The surface covered by the binder was a methionine-rich helical patch, with a neighbouring strand and loops, on an SCP2 domain-containing protein from Alphaproteobacteria. All structures and binding effects described here were computed; none was measured.

Target sequence: MEALAEKIKTKVAETGFDNSVKLNCGSDGVITINGSSVSTQDGPADCTISLSKDDLESMIAGELSPTAAFMQGKLKVEGDMSVAMQLSQIL

Starting nanobody: EVQLVESGGGLVQPGGSLTLSCAASGFTISGKVMAWYRQAPGKKRELVAGIFSARDIYYMDSVKGRFTISRDNAKNSVYLQMNSLRAEDTAVYYCATLISSPSNRRRGSYEILWGQGTLVTVSS

Backbone model:
Amino acid sequence: MEALAEKIKTKVAETGFDNSVKLNCGSDGVITINGSSVSTQDGPADCTISLSKDDLESMIAGELSPTAAFMQGKLKVEGDMSVAMQLSQIL
Amino acid sequence: EVQLVESGGGLVQPGGSLTLSCAASGFTISGKVMAWYRQAPGKKRELVAGIFSARDIYYMDSVKGRFTISRDNAKNSVYLQMNSLRAEDTAVYYCATLISSPSNRRRGSYEILWGQGTLVTVSS
């Protein structure tokens, strides 16, 4: 999870992000994004996206389209869907 | 009332082309994922193409290079250009997007809003 968090931190720093999102990979851990801060500590967020660690890795690698992930039901979103979609476009 | 309405289906010969259109009403497509699915007789509905933005477009492997999805936010419409059609492309094609469920009491749940479908038949 820490290696993924570092990759996400780089991408968020390049674009900027004004909201908070939690990426919940279940037993594999969480990544909490709050503005440009990224950590592996669980915390509150405006939006929680639940997905497998493998799908998160594939999205970051550019192997899984965010569009396909949403439409195939690979992502579960709690909170503001527009925030989730904005984050997915940064990754 | 939110809805998606497909048009442009029909009978076409192998190698031919069709353009499918999907008009949205009751909501704007701007900022939403829009997709085309298809369902052949006796088969499960499958995702054909999807578009979030010009940089986030998905195609299933069997249609890459032949089909082009596009969106026109000003007309609140999405399109599927189908070229080099084959018999295996015969299906009912559905326009789709994600919406909040009308009866959604569970957090983290969204539904797919489906159109009624338009039939594409590829046959000589």

Numbering ran sequentially along each chain, without an antibody scheme. At the start, target Met71 lay against binder Val33 and Ala35 (CDR1), Tyr37 and Leu47 (framework), and Leu98 (CDR3). CDR2 met the target around Thr67 and Gln89, while CDR3 also reached its strand at Val77. Each design was made from the best one so far, called the parent, and compared with it.

The first design combined A54L and G108Q and was predicted to bind better. In CDR3, Gly108 had formed a backbone hydrogen bond with target Val77. Glutamine still bonded to that backbone and also rested against target Lys76, while binder Ser109 gained bonds to the backbone of target Val77 and Gly79. Position 54 in CDR2 made no steady contact before or after, so closer engagement of the strand seemed the likelier cause, though neither replacement was isolated. Both were carried forward.

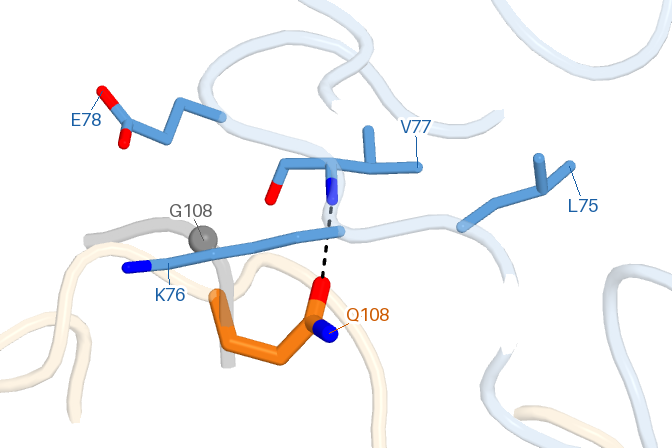
G108Q beside target Leu75, Lys76, Val77 and Glu78, with the old side chain gray, the new one orange and target residues blue. Here and below, any dashes link polar atoms that lie close in one sampled model; some don't hold up in repeat predictions, and the text doesn't count them.

V33L, F52V and Q108Y together gave a large predicted loss. In the parent, Val33 had touched target Thr67, Met71 and Met85, and Phe52 in CDR2 had covered target Met85 and Gln89. The variant could not be placed reliably on the target. Reshaping two hydrophobic contacts while removing the amide at 108 may have disturbed too much at once.

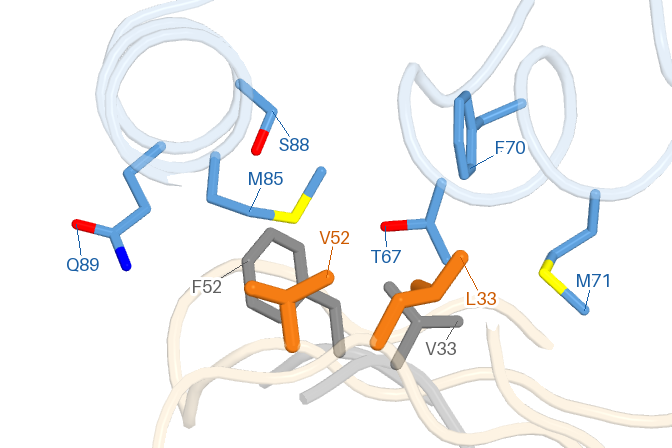
V33L and F52V with target Thr67, Met71, Met85 and Gln89.

For V33I, Y58D and S109T, the predicted effect was negative. Ile33 added target Phe70 to valine's contacts, but Asp58 in CDR2 only grazed target Ala68, where tyrosine had packed. Thr109 lost serine's hydrogen bonds to target Val77 and Gly79. These losses plausibly outweighed the added packing, and the parent stayed.

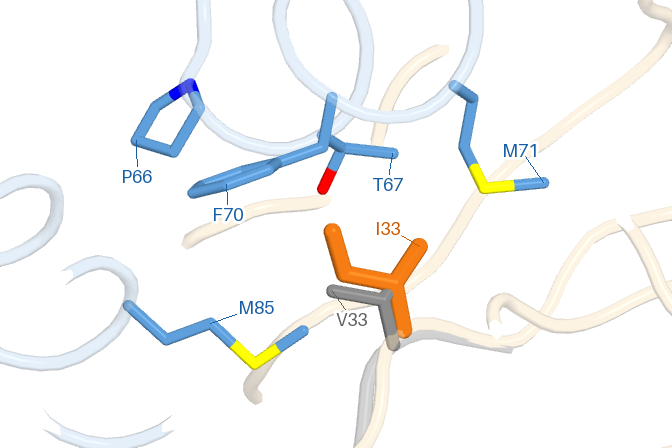
V33I among target Pro66, Thr67, Phe70, Met71 and Met85.

A design with F52H, Q108L and Y110W was predicted to bind far worse, and no dependable complex emerged. The parent's Tyr110 in CDR3 had lain against target Phe70, Val77 and Met81 and bonded to the backbone of target Phe70 and Leu75. Tryptophan, larger and without a hydroxyl, may have fitted poorly, but the other replacements also altered contacting residues.

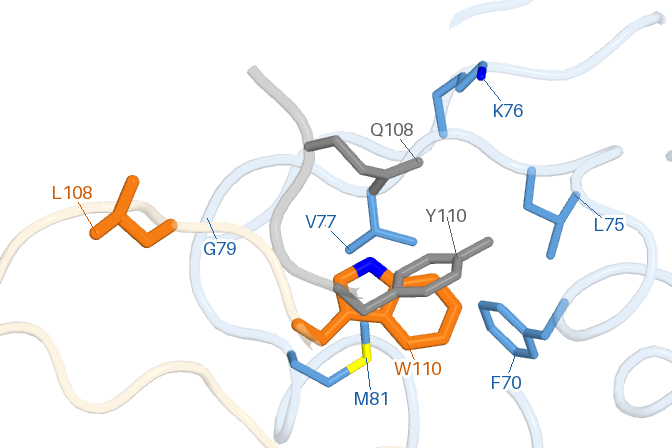
Y110W and Q108L with target Phe70, Leu75, Val77 and Met81.

Pairing V33L with I112W brought a large predicted loss. Ile112 in CDR3 had only brushed target Met71, which binder Val33 also contacted, so two larger side chains might have crowded that methionine. With the variant's position uncertain, the contacts could not settle this.

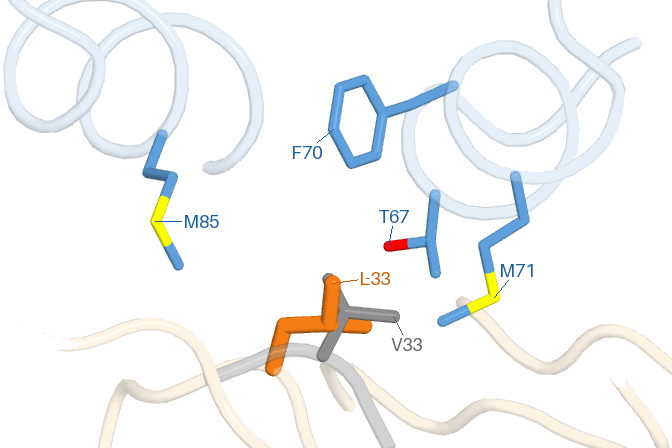
V33L near target Thr67, Phe70, Met71 and Met85.

Q108I alone was predicted to bind worse. Isoleucine gave up both the packing against target Lys76 and the hydrogen bond to target Val77, and nearby binder Tyr110 lost its hold on target Phe70. A branched, nonpolar side chain apparently suited this stretch of target backbone less than flexible, polar glutamine.

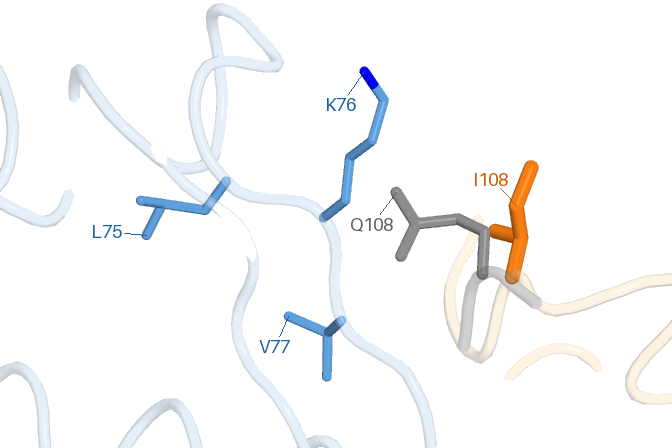
Q108I beside target Leu75, Lys76 and Val77.

The predicted effect of D56N, Y58L and R107W was strongly negative, leaving no trustworthy binding geometry. Asp56 in CDR2 had hydrogen-bonded to target Ser65, Thr67 and Gln89, whereas binder Tyr58 leaned on target Ala68 and binder Arg107 merely skimmed the strand. Weakening the aspartate's network was a reasonable, unproven explanation.

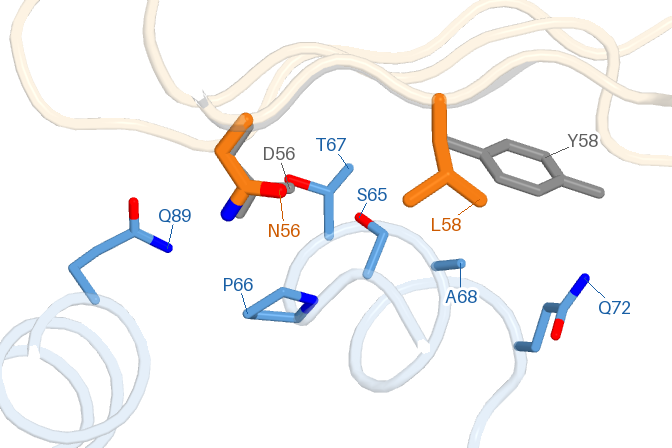
D56N and Y58L laid onto the parent's pose, with target Ser65, Thr67, Ala68 and Gln89.

V33I by itself produced a predicted gain. Isoleucine kept the contacts with target Thr67, Met71 and Met85 and reached target Phe70 as well. It probably filled the hydrophobic patch more fully while preserving valine's branching next to the backbone, which leucine lacks. This suggested that the earlier loss alongside Y58D and S109T came from those companions. The design became the parent.

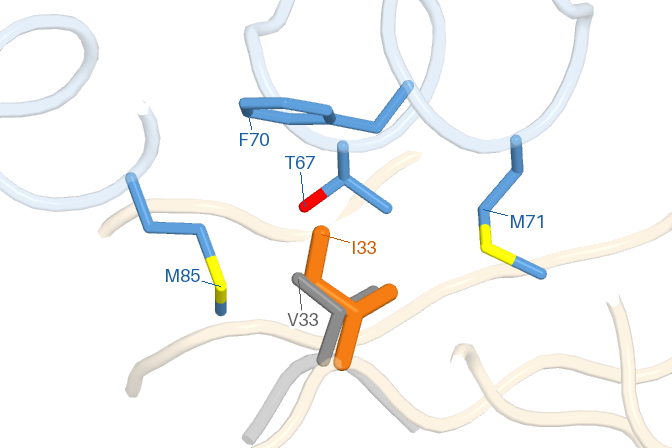
V33I with target Thr67, Phe70, Met71 and Met85.

With F52D and I112F, the nanobody was predicted to bind far worse. The pair removed the ring lying on target Met85 and Gln89 and added bulk near target Met71. No reliable arrangement was found to show which mattered more.

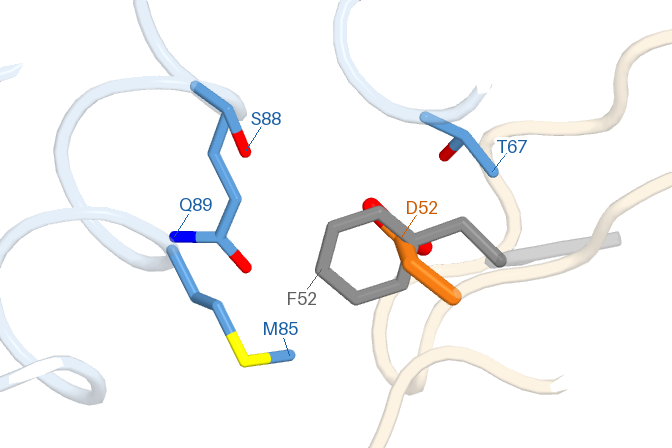
F52D near target Thr67, Met85, Ser88 and Gln89.

F52N with R106P led to a predicted loss. Asn52 made only glancing contact in place of phenylalanine's packing, and binder Asp56 lost its bond to target Gln89. In CDR3, Pro106 no longer made arginine's backbone hydrogen bond to target Lys76. Either replacement could have been responsible.

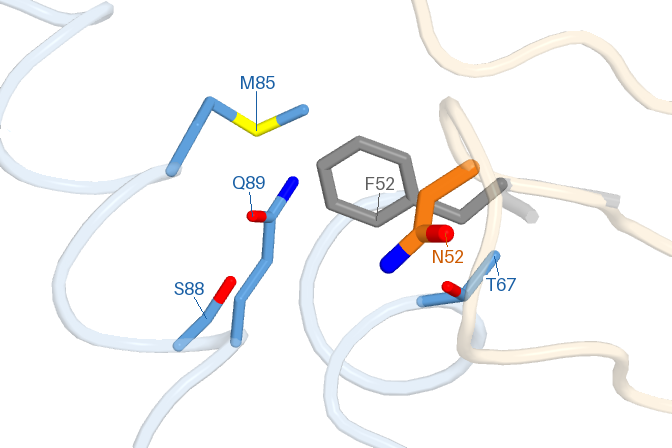
F52N with target Thr67, Met85, Ser88 and Gln89.

The single replacement R55G had a strongly negative predicted effect, and the binder found no well-defined placement. Arg55 had made no steady target contact, so the contacts did not explain this. Glycine may have loosened the CDR2 loop that presented Asp56.

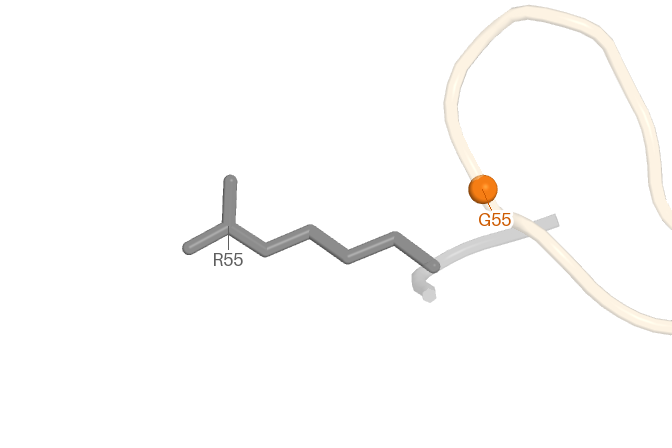
R55G laid onto the parent's pose, with no target residue close enough to draw.

The design carrying G31N, F52D and S100P was predicted to bind better. Position 31 in CDR1 still only brushed target Met85, and position 100 in CDR3 remained without steady contact. Asp52 gave up packing on target Met85 and Gln89, but binder Leu54 now lay against both. Binder Leu47 and Tyr58 added contacts with target Ala68 and Ser65, respectively, while binder Asp56 lost its bond to target Gln89. Leu54 may have substituted for the ring, and proline may have stiffened CDR3. Because F52D had also appeared in a large predicted loss, its effect seemed to depend on context. All three replacements entered the parent, with none individually credited.

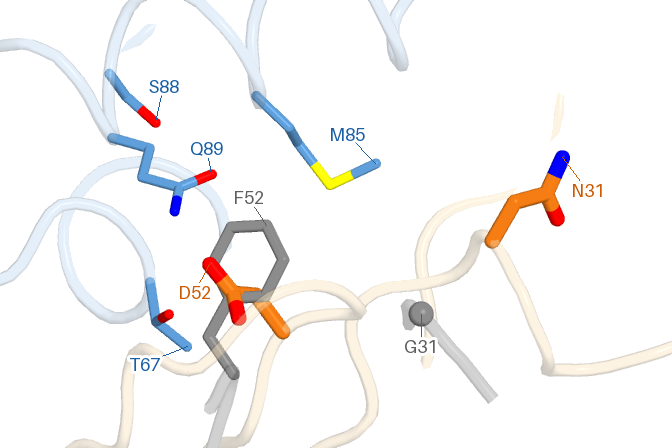
F52D and G31N beside target Thr67, Met85, Ser88 and Gln89.

A large predicted loss followed L54R, R105S and Q108R. In this parent, Leu54 covered target Met85 and Gln89, Gln108 paired backbone to backbone with target Gly79, and binder Arg105 had no steady contact. Long, charged arginines may have disrupted both contact sites, although the resulting complex was too uncertain to inspect.

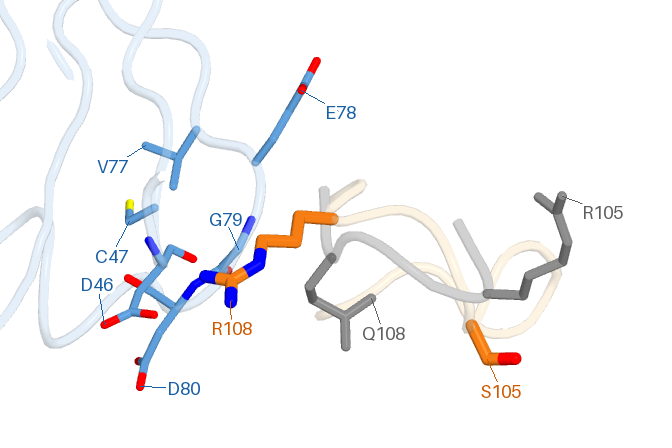
Q108R and R105S laid onto the parent's pose, near target Val77, Glu78, Gly79 and Asp80.

D56N together with R107F was predicted to bind far worse. Asn56 lost aspartate's hydrogen bonds to target Ser65 and Thr67. Phe107 still rested on target Glu78 but lacked arginine's bond to target Thr48. A carboxylate accepts hydrogen bonds from hydroxyls and backbone amides more strongly than asparagine does, which could explain the result, though both replacements removed polar contacts.

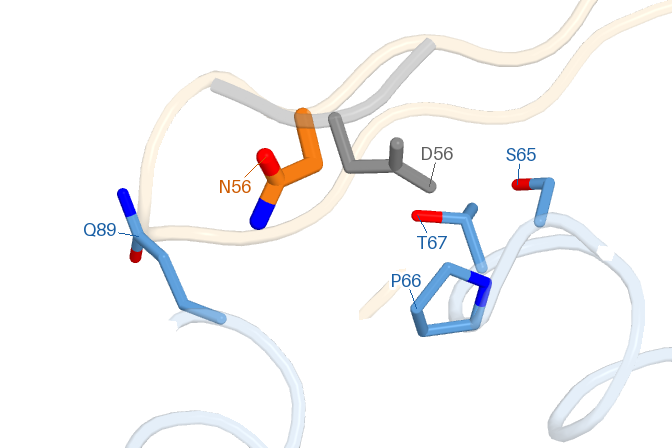
D56N with target Ser65, Pro66, Thr67 and Gln89.

For I51L, D56T and Y58H, the predicted effect was strongly negative, with no credible placement on the target. Binder Ile51 had scarcely touched target Thr67, but binder Tyr58 had spread across target Ser65, Thr67 and Ala68. Shrinking that ring while removing the neighbouring carboxylate probably undermined CDR2's hold.

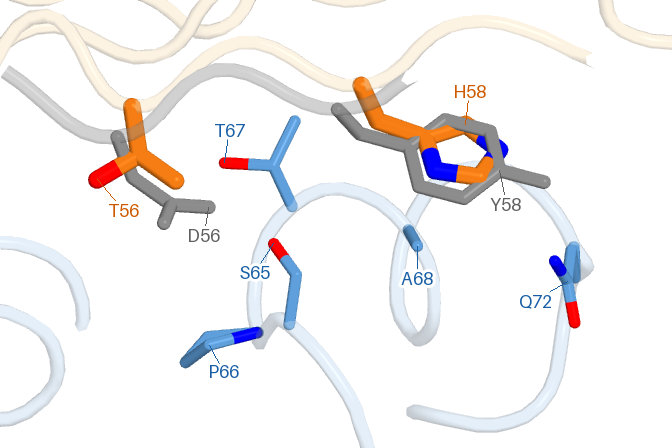
Y58H and D56T near target Ser65, Thr67, Ala68 and Gln72.

A35V on its own caused a large predicted loss. Ala35 had sat directly against target Met71, and with valine the complex could no longer be modelled with confidence. The pocket around that methionine apparently had no room for two more methyl groups.

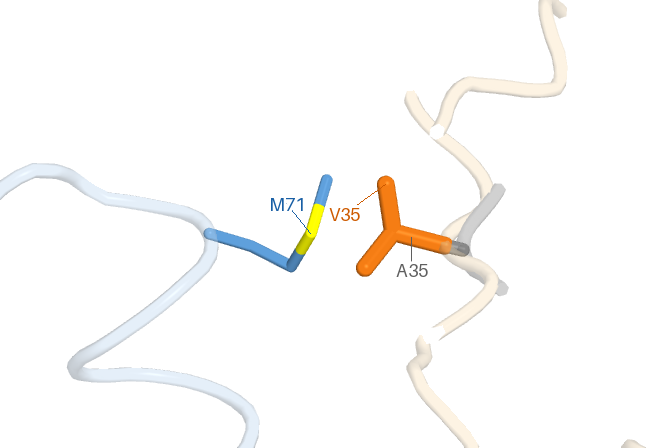
A35V laid onto the parent's pose, beside target Met71.

The best design overall carried G31N, V33I, F52D, A54L, S100P and G108Q. It was predicted to bind far better than the starting nanobody, with moderate confidence in its modelled interface.

Final sequence: EVQLVESGGGLVQPGGSLTLSCAASGFTISNKIMAWYRQAPGKKRELVAGIDSLRDIYYMDSVKGRFTISRDNAKNSVYLQMNSLRAEDTAVYYCATLIPSPSNRRRQSYEILWGQGTLVTVSS

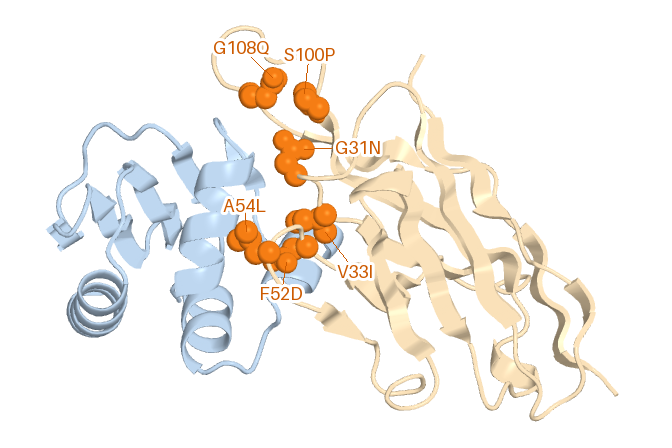
The whole final complex, with the target pale blue, the binder pale orange and side chains that differ from the start as orange spheres.

The predictions favored a snug hydrophobic pocket around target Met71, built from binder Ile33, Ala35, Tyr37, Leu47 and Leu98. Isoleucine at 33 extended the packing to target Phe70, while position 35 did better small. In CDR2, they favored a carboxylate at 56 to bond with target Ser65 and Thr67, a tyrosine at 58 beside it, and hydrophobic cover for target Met85 and Gln89, supplied first by binder Phe52 and later by Leu54. In CDR3, they favored residues able both to pack and to hydrogen-bond around the target's strands and adjoining loop, as binder Arg107, Gln108 and Tyr110 did.

The clearest things to avoid, each isolated by a single replacement, were added bulk at binder position 35, glycine at 55 and isoleucine at 108. Leucine at 33, aromatic residues at 112 and replacements of Asp56 or Tyr58 also always accompanied predicted losses, but were tried only in combination.